# Editing a nanobody against a bacterial ParB/Sulfiredoxin domain protein

The target is a bacterial ParB/Sulfiredoxin domain-containing protein.

Target sequence: MKTSTKKNNQTKDSIWMKEPEDHDFPAAQDYLELLFEPDEAKKMVEKLKTAPTITKKSKDILRASKLALLPETNIHVKENLKKVQKNKKLSPILLVRGQHELIIADGYHRLCCSYYLTEDLEVPCRLI

Starting nanobody, numbered sequentially along the chain: EVQLVESGGGLVQAGGSLRLSCVASGIDVSTNFLAWYRQPPGNERDWVATINPFGTSYADSVKGRFTVSRDNAKNTLYLQMNSLEPEDTATYYCWDILDDIWGQGTLVTVSS

Modelled complex:
Amino acid sequence: MKTSTKKNNQTKDSIWMKEPEDHDFPAAQDYLELLFEPDEAKKMVEKLKTAPTITKKSKDILRASKLALLPETNIHVKENLKKVQKNKKLSPILLVRGQHELIIADGYHRLCCSYYLTEDLEVPCRLI
Amino acid sequence: EVQLVESGGGLVQAGGSLRLSCVASGIDVSTNFLAWYRQPPGNERDWVATINPFGTSYADSVKGRFTVSRDNAKNTLYLQMNSLEPEDTATYYCWDILDDIWGQGTLVTVSS
């Protein structure tokens, strides 16, 4: 008998997947290759694939990354809001410690979307 | 057809309270993603608050003073505004985010 997925309270009430999706890693690599040489970016992505999923506050991620909260009128933020309205979940944020600031390798628009859904949301992320 | 109609605006003294209403038709306020925005005179529209099935969120400038809520039986969204300040003077709009439908707005003027 296939074990039905038991939603714990956090997963049932959560807008987030517990794990990244497979396509998030190529997306992160494409972005990291703008900042690093390709072989270095590849090594970072391999570390992200095995890192534990932890939680951080969305405001802290934005501040450490020196990025602004995008408005709800932003087309990509809106696309994520539509996804959540259709009961689709958002994948965790992929983060890389940079020399001077935190790098959001994947998930900036998902992070901004989540801010409008609940205040002081702790978001799942992987941090290397 | 989705329609949103704001009401409840008016003149209020600083420190006062006011409740705005947004009556919806063509959608279900219990399940839709709805927001309050405001446009101060001569300025851009600013986000105030968002309500959706997962919770609520507020702009820092209104936290602790404003509360968004809904009455599902009346299909109505509310914005309770307490401890009003002159900088809260604006036209307040209700927005159905995903259908991209705005109401006509209701003017709130906060006097000293």

All structures and binding changes here are computed predictions, not measurements.

## Trial 1: S57W, W95N

Binder Ser57 (CDR2) hydrogen-bonds to the target's Tyr115 backbone and touches Tyr116, while binder Trp95 (CDR3) lies against target Glu72, Thr73 and Lys78. Predicted binding is much weaker, so the starting design remains the incumbent. The variant cannot be placed reliably, leaving no contacts to explain the result. Crowding at 57 and losing the ring at 95 are both plausible causes.

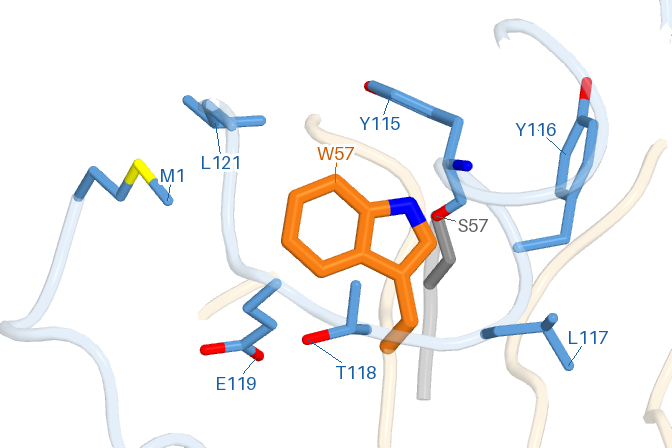
S57W near target Tyr115 to Glu119, with the old side chain gray, the new one orange and target residues blue. Dashes in these pictures mark polar contacts in a single prediction; the discussion ignores those that don't recur across predictions.

## Trial 2: F54L, I97W

Binder Phe54 (CDR2) rests on target Ile15 and Val84, and binder Ile97 (CDR3) on target Lys78. This pair underperforms in silico. Leu54 trades target Val84 for Leu117, while Trp97 spreads across target Lys78, Leu81 and Lys82. The wider contact may not make up for removing an aromatic ring from a hydrophobic patch.

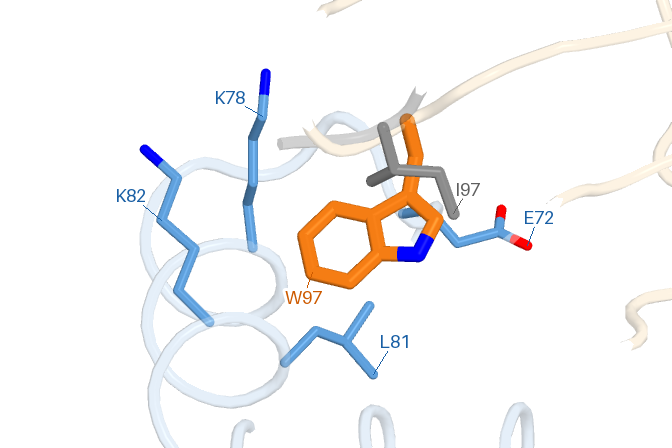
I97W beside target Glu72, Lys78, Leu81 and Lys82.

## Trial 3: N32D, L98F

Binder Asn32 (CDR1) only grazes target Gln85, and binder Leu98 (CDR3) sits on a target helix at Leu81, Lys82 and Gln85. The variant is expected to be a stronger binder and becomes the incumbent. Phe98 additionally reaches target Lys78, which also gains a hydrogen bond to the binder's Ile97 backbone. Asp32 stays peripheral, so broader coverage of the helix by the ring is the likelier explanation, though neither edit is tested alone.

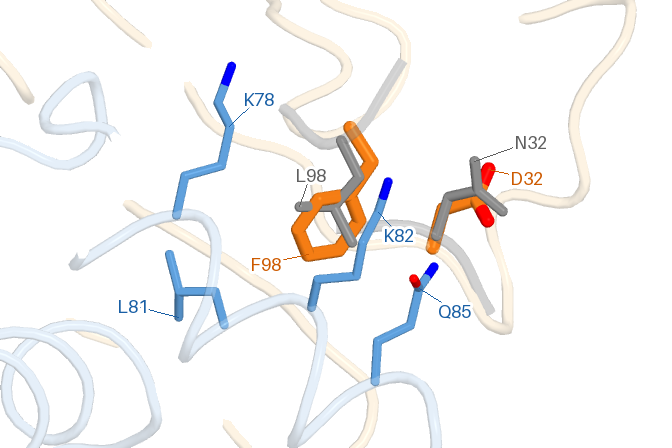
L98F and N32D with target Lys78, Leu81, Lys82 and Gln85.

## Trial 4: W95D, I97L

Binder Trp95 covers target Glu72, Thr73 and Lys78, and binder Ile97 meets that lysine through packing and a backbone hydrogen bond. The result is a predicted loss. Asp95 makes no lasting contact, Leu97 moves to target Leu81, and binder Thr50 loses its hydrogen bond to target Glu72. A short acid is probably a poor substitute for an indole next to a glutamate.

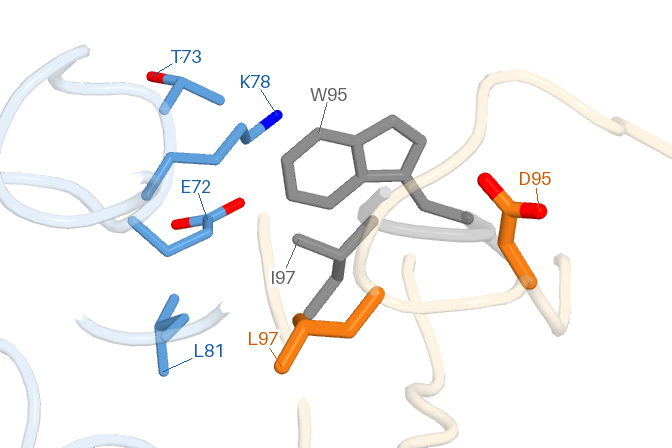
I97L and W95D with target Glu72, Thr73, Lys78 and Leu81.

## Trial 5: F33I, F54M, G55L

Binder Phe33 (CDR1) contacts target Leu81, Gln85 and Leu117. In CDR2, Phe54 covers target Ile15 and Val84, and Gly55 skims target Leu117 and Thr118. Together, the edits are predicted to be very damaging.

Ile33 gains a backbone hydrogen bond to target Gln85, but Met54 leaves the hydrophobic patch and Leu55 reaches target Thr11 and Thr118. Binder Thr56, Tyr58 and Lys63 lose polar contacts with target Glu119, suggesting that CDR2 sits less favorably.

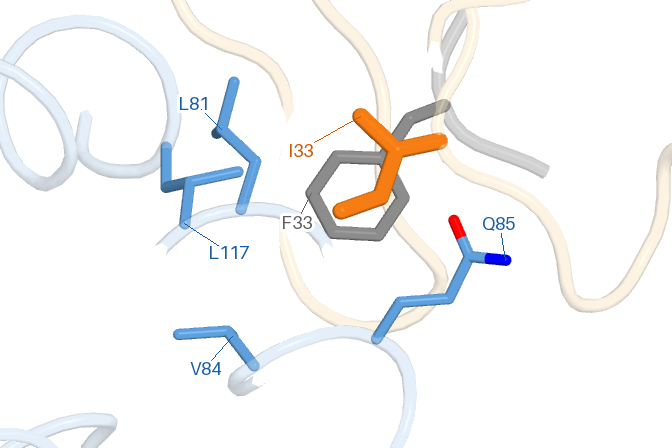
F33I among target Leu81, Val84, Gln85 and Leu117.

## Trial 6: F33I, N52S, D99N

Binder Phe33 touches target Leu81, Gln85 and Leu117, and binder Asn52 (CDR2) hydrogen-bonds to the Leu117 backbone. Asp99 (CDR3) has no stable target contact. This combination outperforms the incumbent in silico and replaces it.

Ile33 keeps the ring's partners and adds a backbone hydrogen bond to target Gln85, which now bonds to binder Asp32 too. Ser52 only brushes the target, and Asn99 stays free. Smaller side chains at 33 and 52 may let CDR1 settle against the helix. Since F33I also appears in trial 5, its companions evidently matter.

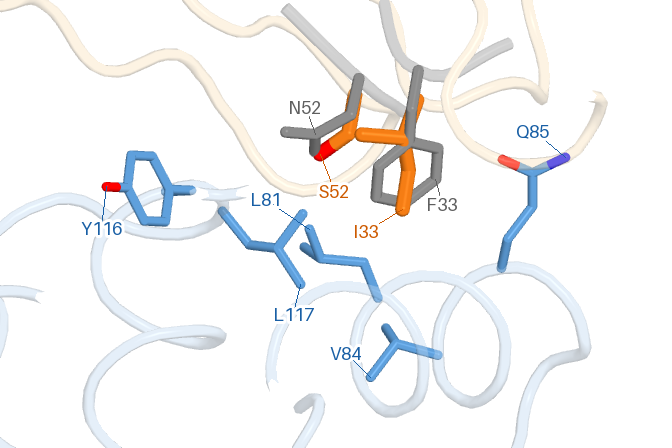
F33I and N52S with target Leu81, Val84, Gln85, Tyr116 and Leu117.

## Trial 7: I97T, F98L

In the incumbent's CDR3, Ile97 lies on target Lys78 and Leu81, and Phe98 on target Lys82, Gln85 and Lys86. A large predicted loss follows. Thr97 and Leu98 make only glancing contact with the helix. Lysine stems offer considerable nonpolar surface, which the smaller pair probably leaves uncovered.

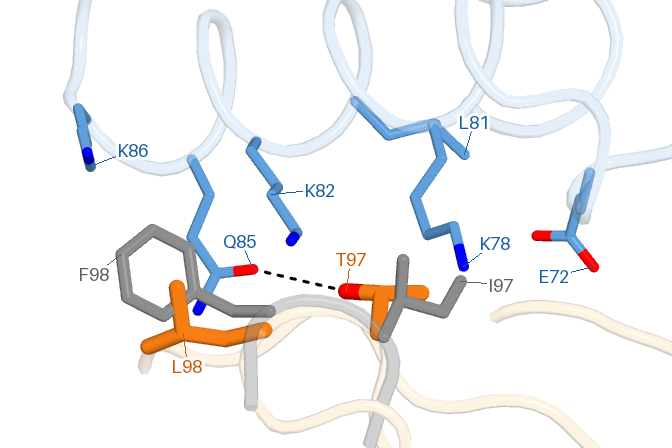
F98L and I97T with target Lys78, Leu81, Lys82, Gln85 and Lys86.

## Trial 8: I33F, D100E

Binder Ile33 touches target Leu81, Gln85 and Leu117, and Asp100 (CDR3) forms a salt bridge with target Lys78. The variant is expected to be a weaker binder. Glu100 keeps the bridge, but Phe33 misses target Leu81, and binder positions 32 and 33 both lose their hydrogen bonds to Gln85. That points toward isoleucine fitting better here, without ruling out a cost from D100E.

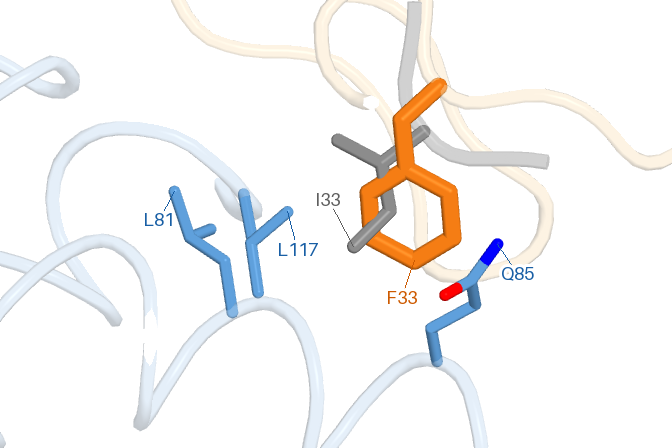
I33F beside target Leu81, Gln85 and Leu117.

## Trial 9: S52N, I97T, F98L

Binder Ser52 lightly touches target Leu117, while binder Ile97 and Phe98 cover the target helix from Lys78 to Lys86. Predicted binding is far weaker. No dependable complex emerges, but the CDR3 edits repeat trial 7, and restoring Asn52 does not rescue them.

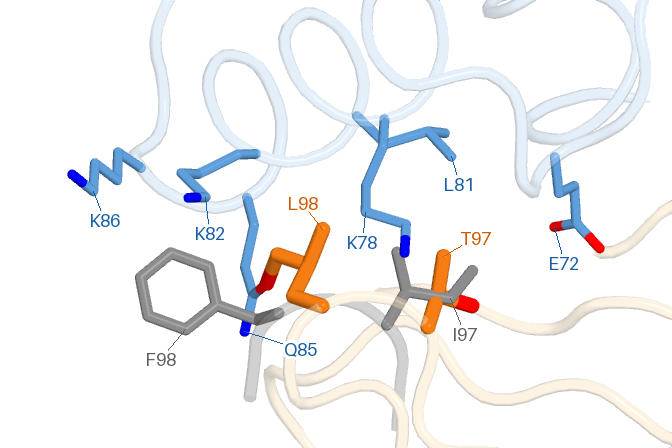
F98L and I97T near target Glu72 and the helix from Lys78 to Lys86.

## Trial 10: T31L, T50I, S57R

Binder Thr31 (CDR1) grazes target Gln85. In CDR2, Thr50 hydrogen-bonds to target Glu72, and Ser57 rests against target Tyr116 and Glu119. The trio underperforms badly in silico.

Leu31 remains marginal, Ile50 touches target Glu72 and Tyr116, and Arg57 hydrogen-bonds to target Tyr115. Replacing a hydroxyl with hydrocarbon beside a carboxylate may cost more than the new bonds return, and arginine may also be too bulky.

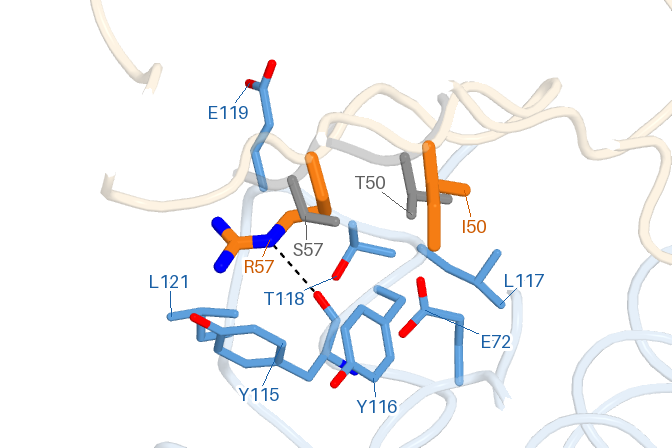
S57R and T50I with target Glu72 and Tyr115 to Glu119.

## Trial 11: I33Q, I97W

Both binder isoleucines touch target Leu81, with Ile33 also meeting target Gln85 and Leu117, and Ile97 target Lys78. Replacing them is predicted to be highly damaging. The modelled placement is too uncertain to interpret. A polar amide between leucines could be unfavorable, and Trp97 was also part of the predicted loss in trial 2.

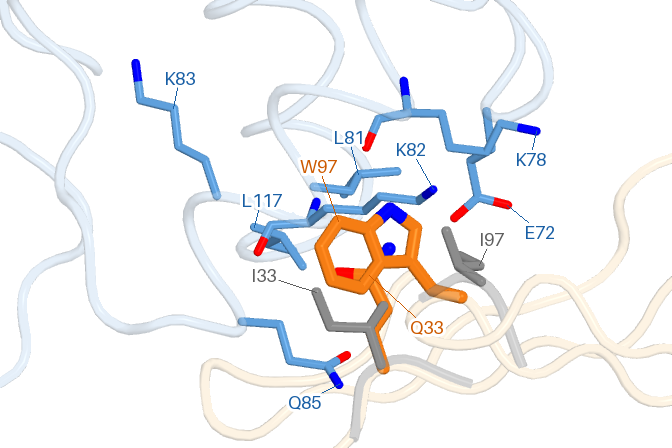
I97W and I33Q laid onto the earlier design's pose, with target Lys78, Leu81, Lys82, Gln85 and Leu117.

## Trial 12: S52W, S57G

Binder Ser52 sits at the edge of target Leu117, and binder Ser57 contacts target Tyr116 and Glu119. This design is expected to be a much weaker binder. Trp52 reaches target Ile15, Val84 and Leu117, while Gly57 keeps little contact. The nanobody shifts and CDR1 loses its hydrogen bonds to target Gln85, so the indole may gain its contacts by displacing the binder.

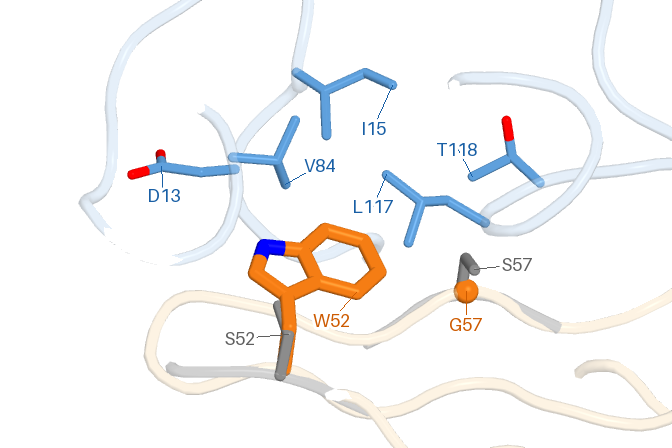
S57G and S52W, with the old binder laid onto the new pose, near target Ile15, Val84, Leu117 and Thr118.

## Trial 13: F54V, G55E, T56S

Binder Phe54 covers target Ile15 and Val84, while its CDR2 neighbors Gly55 and Thr56 skim the target around Leu117. Predicted binding is weaker. Val54 and Glu55 now touch target Lys12, Glu55 hydrogen-bonds to target Thr118 and the Glu119 backbone, and Ser56 stays peripheral. The added polar contacts apparently do not compensate for leaving the hydrophobic patch.

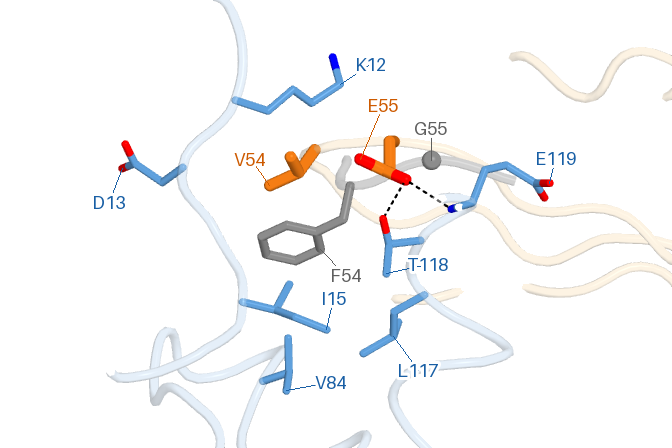
F54V and G55E with target Lys12, Ile15, Val84, Thr118 and Glu119.

## Trial 14: I33V, A35K, S57G

In CDR1, Ile33 contacts target Leu81, Gln85 and Leu117, and Ala35 just reaches target Glu72. Binder Ser57 lies on target Tyr116 and Glu119. The predicted loss is large, and there is no trustworthy pose to explain it. Lysine could in principle pair with Glu72, but may not fit where alanine does, and the other edits both remove packing surface.

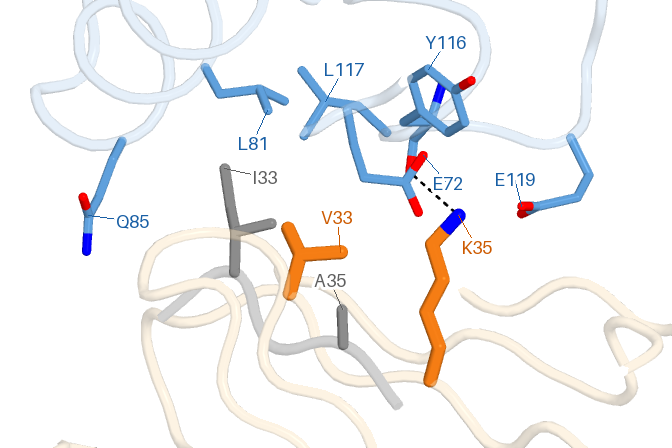
I33V and A35K with target Glu72, Leu81, Gln85, Tyr116 and Leu117.

## Trial 15: D32S, S57N

Binder Asp32 hydrogen-bonds to target Gln85, and binder Ser57 touches target Tyr116 and Glu119. The pair is predicted to be advantageous and is carried forward.

Ser32 gives up the Gln85 bond, but Asn57 hydrogen-bonds to the target backbone at Tyr115 and Thr118. Binder Thr56 adds a backbone bond with target Leu117, and binder Ile33 picks up target Val84. A short amide can both donate and accept hydrogen bonds, which plausibly suits this stretch of backbone, although D32S may contribute too.

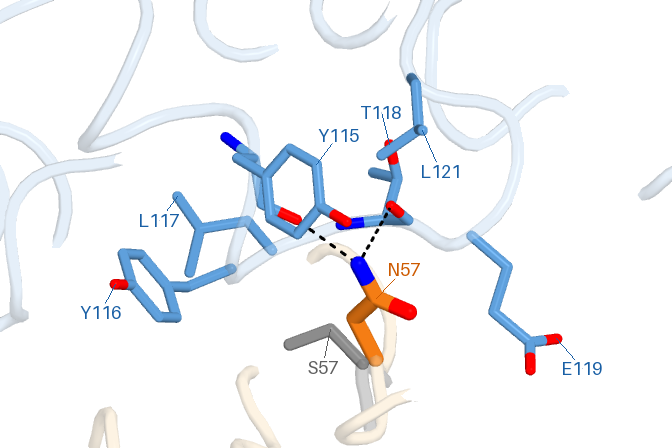
S57N beside target Tyr115 to Glu119 and Leu121.

## Trial 16: S32L, S52L, Y58K

Binder Ser32 and Ser52 graze target Gln85 and Leu117 respectively, and Tyr58 (CDR2) leans on target Glu119. In silico, the variant greatly underperforms the incumbent. Both leucines make fuller contact, but Lys58 hardly meets Glu119 despite its opposite charge, and binder Thr56 loses its backbone bond with target Leu117. Bulk at 52 or the missing ring at 58 may unseat CDR2.

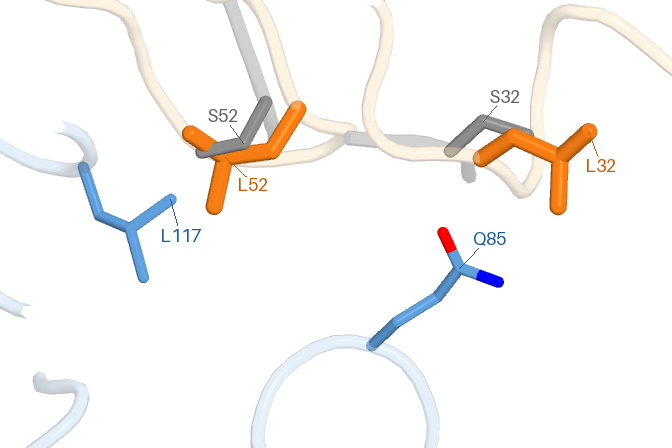
S52L and S32L with target Gln85 and Leu117.

## Trial 17: I33H, A35R

Binder Ile33 nestles among target Leu81, Val84, Gln85 and Leu117, while binder Ala35 lies just within reach of target Glu72. Predicted binding is much weaker. With no reliable structure, the cause is uncertain, but a polar ring in a hydrophobic site and a long cation at 35 echo trials 11 and 14.

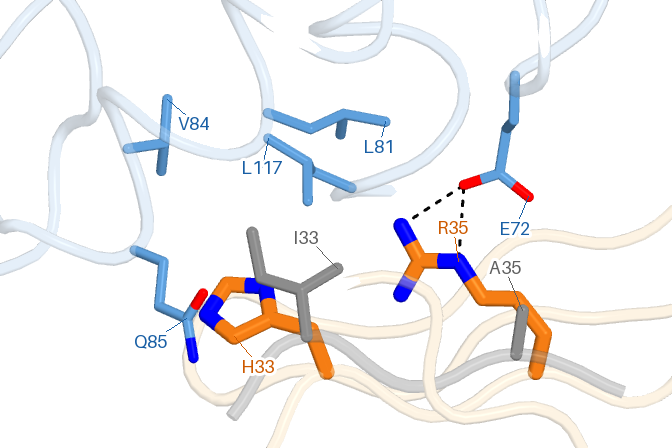
I33H and A35R with target Glu72, Leu81, Val84, Gln85 and Leu117.

## The resulting design and what the target wants

The best design comes from trial 15 and is expected to be a much stronger binder than the start. It carries N32S, F33I, N52S, S57N, L98F and D99N.

Final sequence: EVQLVESGGGLVQAGGSLRLSCVASGIDVSTSILAWYRQPPGNERDWVATISPFGTNYADSVKGRFTVSRDNAKNTLYLQMNSLEPEDTATYYCWDIFNDIWGQGTLVTVSS

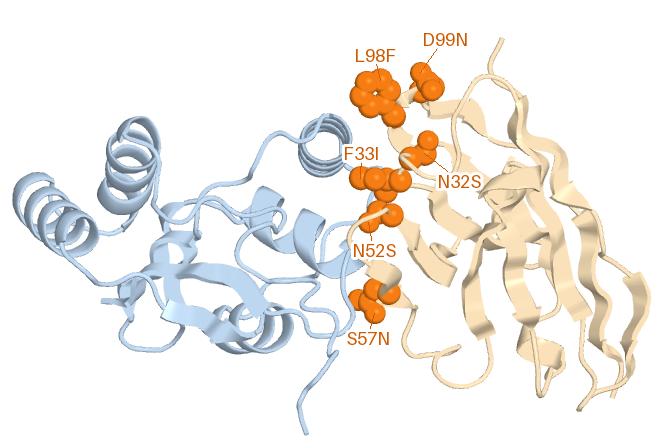
The whole final complex, with the target pale blue, the binder pale orange and side chains that differ from the start as orange spheres.

Every trial combines edits, so preferences at single positions are inferences. Along the target helix from Lys78 to Lys86, the predictions favor well-fitted nonpolar side chains: binder Ile33 against target Leu81, Val84 and nearby Leu117, and binder Trp95, Ile97 and Phe98 along the lysines. Aromatic Phe54 in the binder covers target Ile15 and Val84.

At target Tyr115 to Glu119, they favor backbone hydrogen bonds from binder Thr56 and Asn57, flanked by the rings of binder Trp47 and Tyr58, with a small residue at 52. Target Glu72 takes hydrogen bonds from binder Thr50 and framework Tyr37 and Trp47. Binder Asp60 and Asp100 form salt bridges with target Lys59 and Lys78 respectively.

On the binder, the predictions disfavor polar side chains at 33, long cations at 35, bulk at 52, either bulk or glycine at 57, and losing the hydroxyl at 50. They also argue against replacing Ile97 or the rings at 54, 58, 95 and 98, even when the variant picks up new contacts elsewhere.